# A minibinder against the DUF4878 domain-containing protein of Profundicola chukchiensis

Target sequence: MLKKSLFIGCLSLLIYSCSSPKNVAQEFLEAMNSSQFETAMSLVTEDSQGVLYSIINQQTSEIPPVKVEVKACADLDNSNEAVTCLYVISNDVGENFEKRIKLIKENNQWKVDLTDL

Starting binder: NLLRLWEKLQELAKEGKIDFRSPKTEEEFYEQILNAEDFAKDGFTPEEIKEVVKQNFKYRGKFYEMLGLPPQ

This is the structural model for those sequences.
Amino acid sequence: MLKKSLFIGCLSLLIYSCSSPKNVAQEFLEAMNSSQFETAMSLVTEDSQGVLYSIINQQTSEIPPVKVEVKACADLDNSNEAVTCLYVISNDVGENFEKRIKLIKENNQWKVDLTDL
Amino acid sequence: NLLRLWEKLQELAKEGKIDFRSPKTEEEFYEQILNAEDFAKDGFTPEEIKEVVKQNFKYRGKFYEMLGLPPQ
Repeated sequence: MLKKSLFIGCLSLLIYSCSSPKNVAQEFLEAMNSSQFETAMSLVTEDSQGVLYSIINQQTSEIPPVKVEVKACADLDNSNEAVTCLYVISNDVGENFEKRIKLIKENNQWKVDLTDL
Repeated sequence: NLLRLWEKLQELAKEGKIDFRSPKTEEEFYEQILNAEDFAKDGFTPEEIKEVVKQNFKYRGKFYEMLGLPPQ
């Protein structure tokens, strides 16, 4: 009774977790803004993990909420292996900040690349 | 091996033995790390520790910059 249903459910989730670079960037930035750092760590390349530790260790305990919207991603060098995504940060007084974030494929999954900061 | 060092430092920070934000210089942070644990016993080199120290100062403010927030 317990053996067949559990396996099928778990496998389906693992197989279909492939996300676009736009969606990965959105999830990463939202995780950073909501202090979900374990999630953020899972969305960066292996080589970016030390850099991300350096970044999150500077957080104070009080982070005002901001709105993050990833607008578009573009190929860096026609390889389909690296993109830069444009995102906009909006605060509660209507100020907007335009920024860019790089992603690359690692093990056929889009991951944030922080090694060029 | 640098990732393993970062993870060890996170444990020490949770224990209150180091603080990533309070040191004002690389030398001050390096000394704090060496006073908190015997890293040579765990197989970490001075060069690896110095690299983490450099990264801690290189990326100061990047968390807030990434989210469009003023530096803290």

All structures and effects described here are computed predictions of the interface, not measurements.

## Helices 1 and 4

Step 1. When Q55→K, M66→F and L69→Y enter the starting binder, predicted binding declines. Originally M66 lies against the target's F28, L29 and M32, and L69 against its I63 and P64, while Q55 only grazes the surface. Two larger rings may crowd these hydrophobic sites, but the variant has no reliable placement to show this. We keep the starting sequence as the working design.

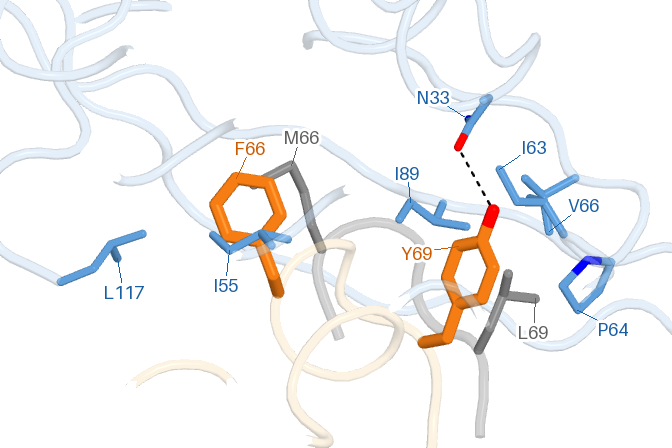
M66→F and L69→Y near the target's I55, I63 and P64, with old side chains gray, new ones orange and target residues blue. Each close-up shows one of several predicted models, with close polar atoms joined by dashes; the text counts only contacts that most of the models share.

Step 2. After E7→P, the binder is predicted to bind much more tightly. Both side chains rest on the target's Y53, and an apolar proline ring plausibly suits that aromatic surface better than a carboxylate does. The contacts alone don't explain so large a gain; the binder's R60 even loses its packing on target Q58. P7 joins the working design.

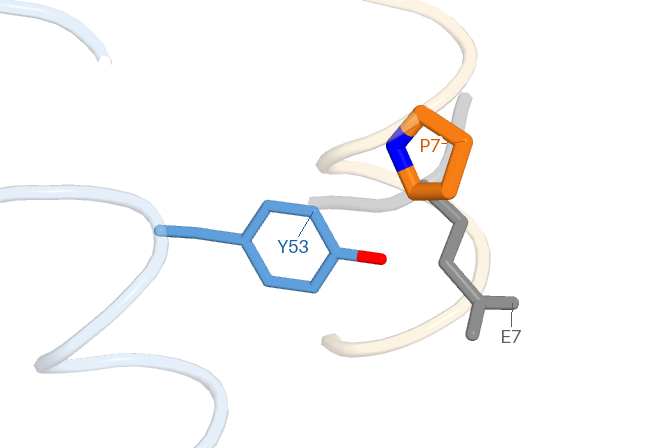
E7→P beside the target's Y53.

Step 3. The M66→F variant is expected to bind far worse. The ring keeps methionine's contact with target F28 and the backbone hydrogen bond to target Y87, but trades the target's L29 and M32 for L114. A rigid ring may fit this arrangement less well than a flexible chain. M66 stays.

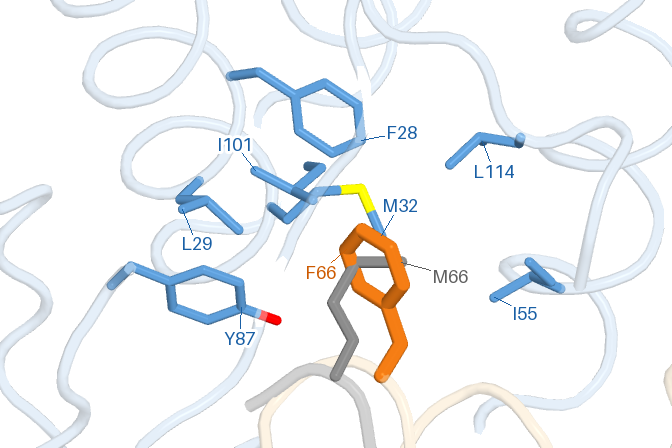
M66→F among the target's F28, L29, M32, Y87 and L114.

Step 4. Together, P7→K, K62→R and E65→L lower predicted affinity sharply. They replace the proline on target Y53, the lysine on target I55 and the glutamate whose backbone bonds to target K99. Given step 2, losing proline is a suspect, but the modelled complex is too uncertain to tell.

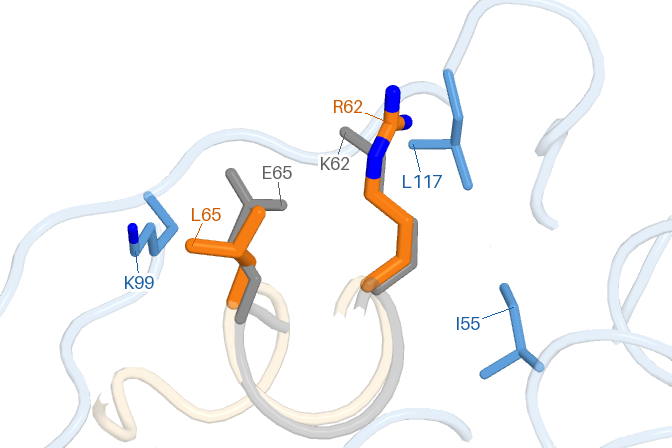
K62→R and E65→L near the target's I55, K99 and L117.

Step 5. When E65→Q is introduced alone, modelled binding declines. The backbone hydrogen bond to target K99 disappears, leaving only a glancing contact. Glutamine has the same backbone atoms, so the effect is presumably indirect, perhaps through lost charge attraction to the lysine. We keep E65.

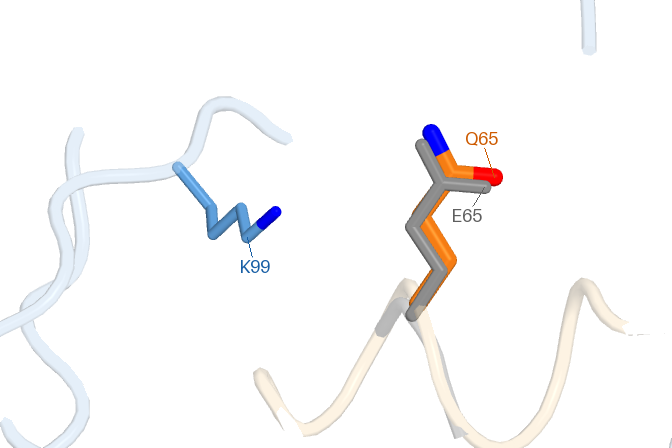
E65→Q beside the target's K99.

## Position 66 and the contacts around target Q58

Step 6. After R21→L, T25→N and M66→F, the binder is predicted to bind more tightly. L21 still packs on the target's Q58 and T60 but gives up arginine's hydrogen bond to the backbone of target Q59. Position 25 makes no lasting contact either way.

F66 now sits differently than in step 3. It lets go of target Y87 and nestles among the target's F28, M32, L52, I55, L114 and L117, a hydrophobic pocket well suited to a phenyl ring. The binder's R60 and the backbone of its N56 also gain hydrogen bonds to target Q58. The ring's value apparently depends on the accompanying mutations, though we can't say which. All three carry forward.

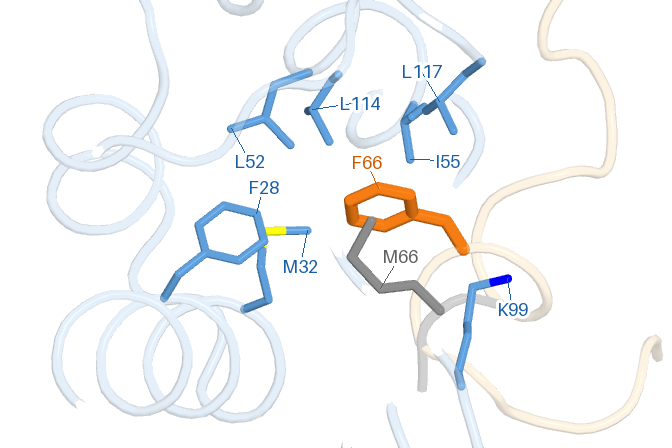
M66→F among the target's F28, M32, L52, I55, L114 and L117.

Step 7. The N56→R variant is predicted to bind far worse. Arginine keeps asparagine's hydrogen bonding to target Q58 and adds packing there, but the binder's R60 and F63 both lose hold of that glutamine. The longer side chain seems to displace its neighbours, so N56 stays.

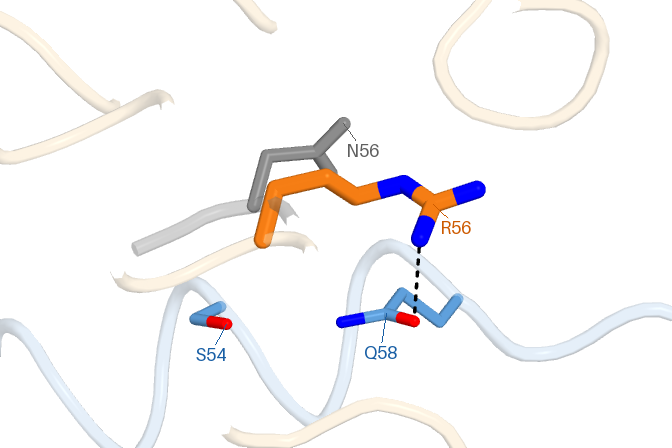
N56→R near the target's S54 and Q58.

Step 8. Combining Q10→Y and G68→V is predicted to lower affinity greatly. Q10 packs on target Y53 and hydrogen-bonds to target N57, while G68 skims the target's Y87, I89, F97 and K99. Tyrosine may be too large for the first role and valine too bulky for the second, but no dependable pose emerges to check either idea.

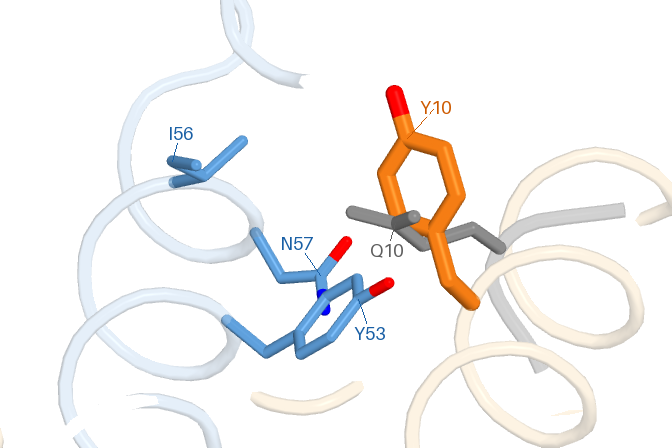
Q10→Y near the target's Y53, I56 and N57.

Step 9. When G61→N goes into the working design, predicted binding falls steeply. Either residue only brushes target Q58, yet the binder's R60 loses its hydrogen bond to that residue, and F63 slips off the target's I56 and Q58. Glycine may allow a loop shape that positions both neighbours, so we keep it.

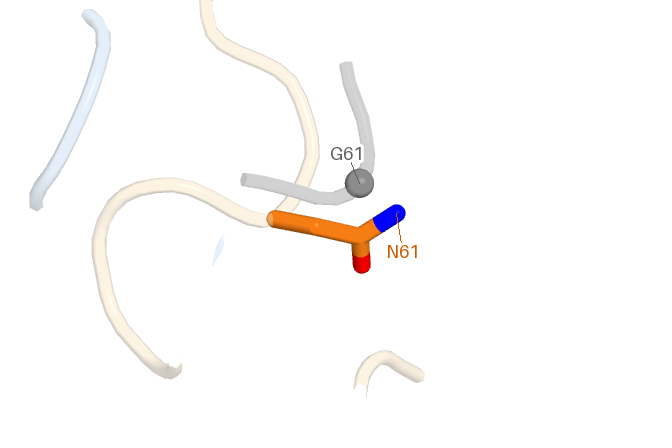
G61→N, with no target residue close enough to be drawn.

Step 10. After F66→W and L69→V, the binder is expected to bind much more loosely and cannot be placed with confidence. Tryptophan could overfill the pocket that holds F66, and valine could fall short of the target's P64, V66 and I89, which leucine reaches. The two effects can't be separated.

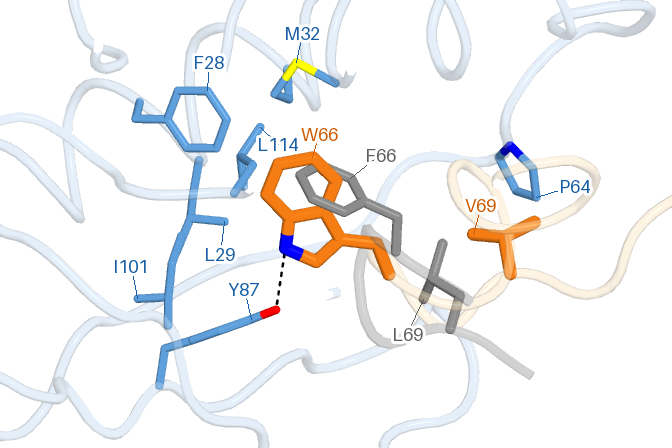
F66→W and L69→V near the target's F28, M32, P64 and Y87.

Step 11. The variant with L3→S, K58→Y and F66→I has far weaker computed binding. It removes the leucine packed on target Q49, swaps a lysine at the fringe of target L117 for a ring, and puts a smaller, branched side chain at 66. Lost hydrophobic packing is a reasonable guess, though the predicted pose is unreliable.

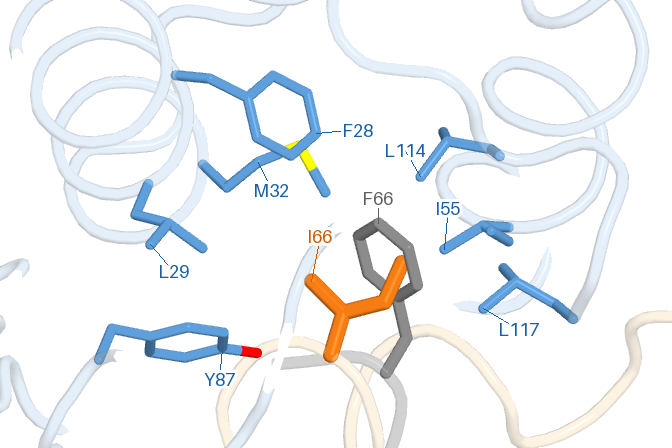
F66→I near the target's F28, M32, I55 and L114.

## Helix 2 and the face of helix 4

Step 12. Here's what I33→L does: it leaves predicted affinity about unchanged. Neither isomer makes steady contact with the target from helix 2, so the interface has little reason to respond. I33 stays.

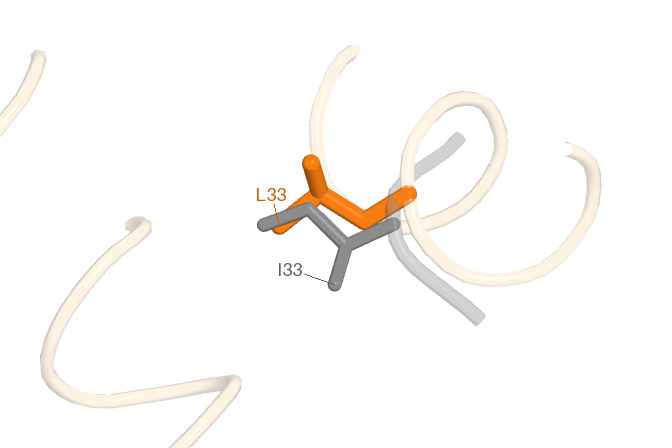
I33→L, with no target residue close enough to be drawn.

Step 13. When Y64→A is introduced, modelled binding declines sharply. Tyrosine hydrogen-bonds to both the backbone and side chain of target S61, whereas alanine makes no stable contact. The binder's Y59 also loses target I55, and R60 its hydrogen bond to target Q58. Y64 appears to brace this region against the target's loop, and we retain it.

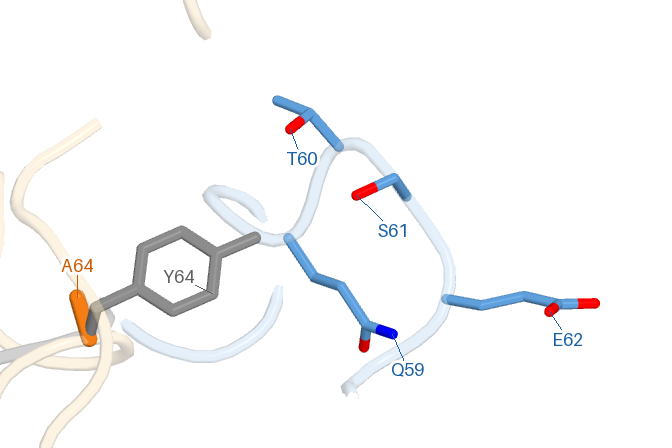
Y64→A beside the target's Q59, T60, S61 and E62.

Step 14. After F66→M, the binder is predicted to bind much more loosely. Methionine resumes its old place against the target's F28, L29 and M32, with the backbone bond to target Y87, and abandons the pocket's L52, I55, L114 and L117. This single reversal shows that the predictions favor phenylalanine in the present background, opposite to step 3, presumably because it now fills the pocket. F66 stays.

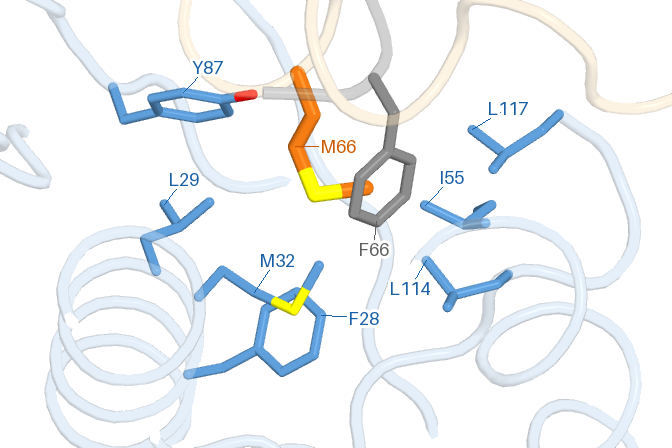
F66→M among the target's F28, L29, M32, I55 and Y87.

## Helix 3 and the surrounding contacts

Step 15. The variant with Q55→M and E65→Q is expected to bind about equally well. Where glutamine barely reaches, M55 packs on the target's G50, V51 and S54. Q65 makes the backbone hydrogen bond to target K99 that E65 has by now lost, so that bond doesn't simply follow charge. A gain and a loss may be cancelling; neither mutation is kept here.

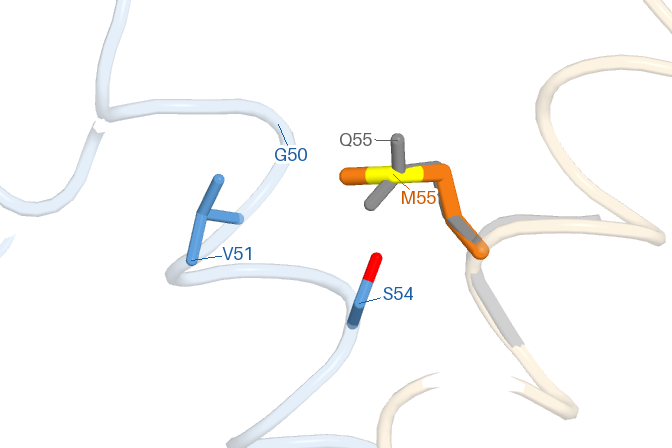
Q55→M beside the target's G50, V51 and S54.

Step 16. Together, F20→Y, L21→A and F66→V lower expected affinity greatly. They add a hydroxyl to the ring on target N57, trim the leucine on the target's Q58 and T60, and shrink the pocket residue. The smaller side chains may leave gaps, but without a trustworthy pose that remains conjecture.

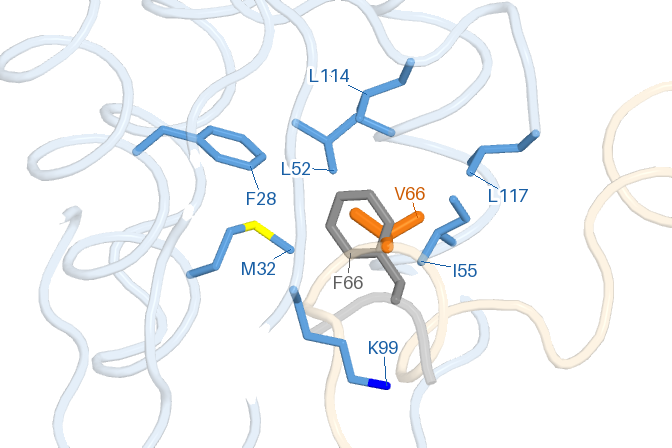
F66→V among the target's F28, M32, L52, I55 and L114.

Step 17. When E37→Y and Q55→M are introduced, predicted binding improves. M55 lies on the target's G50 and V51, a small apolar patch that should suit methionine better than an amide, and the binder's Y59 gains a hydrogen bond to the backbone of target L117. Position 37 stays clear of the target, so any effect there is likely indirect. Neither mutation is tested alone, and both enter the working design.

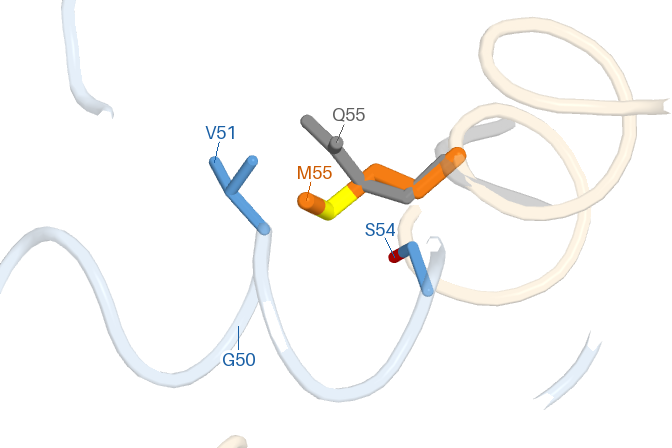
Q55→M near the target's G50, V51 and S54.

Step 18. After P7→R, N56→A and R60→M, the binder is expected to bind far more loosely, with no convincing placement. The proline on target Y53 is gone, as are the polar side chains that hydrogen-bond to target Q58. Either loss could be responsible.

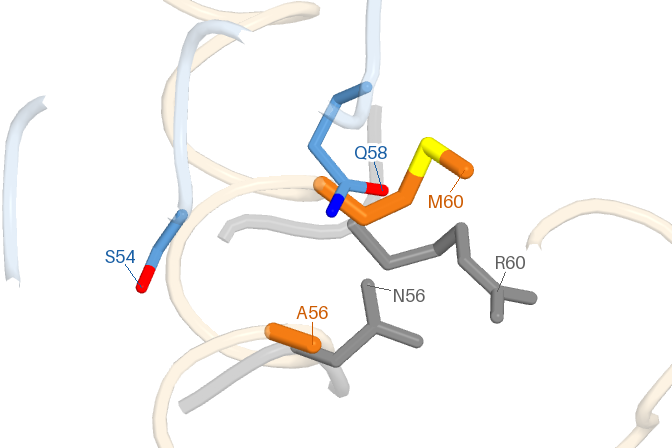
R60→M and N56→A near the target's S54 and Q58, with the variant laid onto the earlier design's pose.

Step 19. The variant with Y59→F, F63→Y and F66→M is predicted to bind worse. Lacking the hydroxyl, F59 loses the hydrogen bond to target L117, and it also leaves target I55. Y63 gains hydrogen bonds to target Q59 and the backbone of target M32, but loses the target's I56 and Q58. M66 returns to its old seat, and the binder's Y64 releases target S61. The new bonds apparently don't repay these losses, though no one mutation can be blamed.

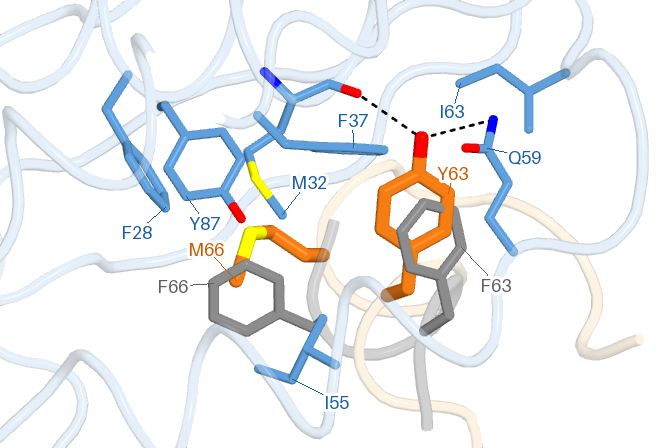
F63→Y and F66→M near the target's F28, M32, F37, I55 and Q59.

## The whole interface

The best design comes from step 17 and carries E7→P, R21→L, T25→N, E37→Y, Q55→M and M66→F. It has a confidently modelled interface and is predicted to bind far better than the starting binder.

Final binder: NLLRLWPKLQELAKEGKIDFLSPKNEEEFYEQILNAYDFAKDGFTPEEIKEVVKMNFKYRGKFYEFLGLPPQ

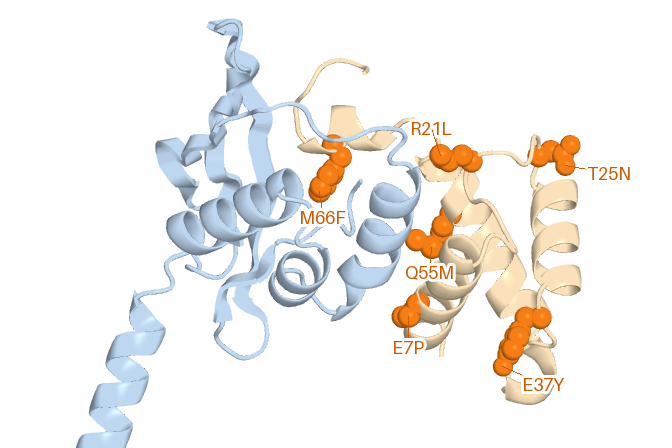
The whole final complex, with the target pale blue, the binder pale orange and side chains that differ from the start as orange spheres.

The predictions favor a hydrophobic core, with binder F66 in the pocket between the target's F28, M32, L52, I55, L114 and L117, flanked by binder F63, Y59 and L69. Phenylalanine at 66 pays off only in the background containing L21 and N25. Along the target's G50–S54 stretch, the favored design presents apolar surfaces from W6, P7 and M55, with the clearest evidence for proline against target Y53.

Around that core, the models favor well-placed polar partners: binder Q10 for target N57, N56 and R60 for target Q58, and Y64 for target S61. They argue against arginine at 56, asparagine in place of G61 and truncating Y64. Tryptophan, isoleucine and valine at 66 also look unpromising, although each is seen only alongside other mutations.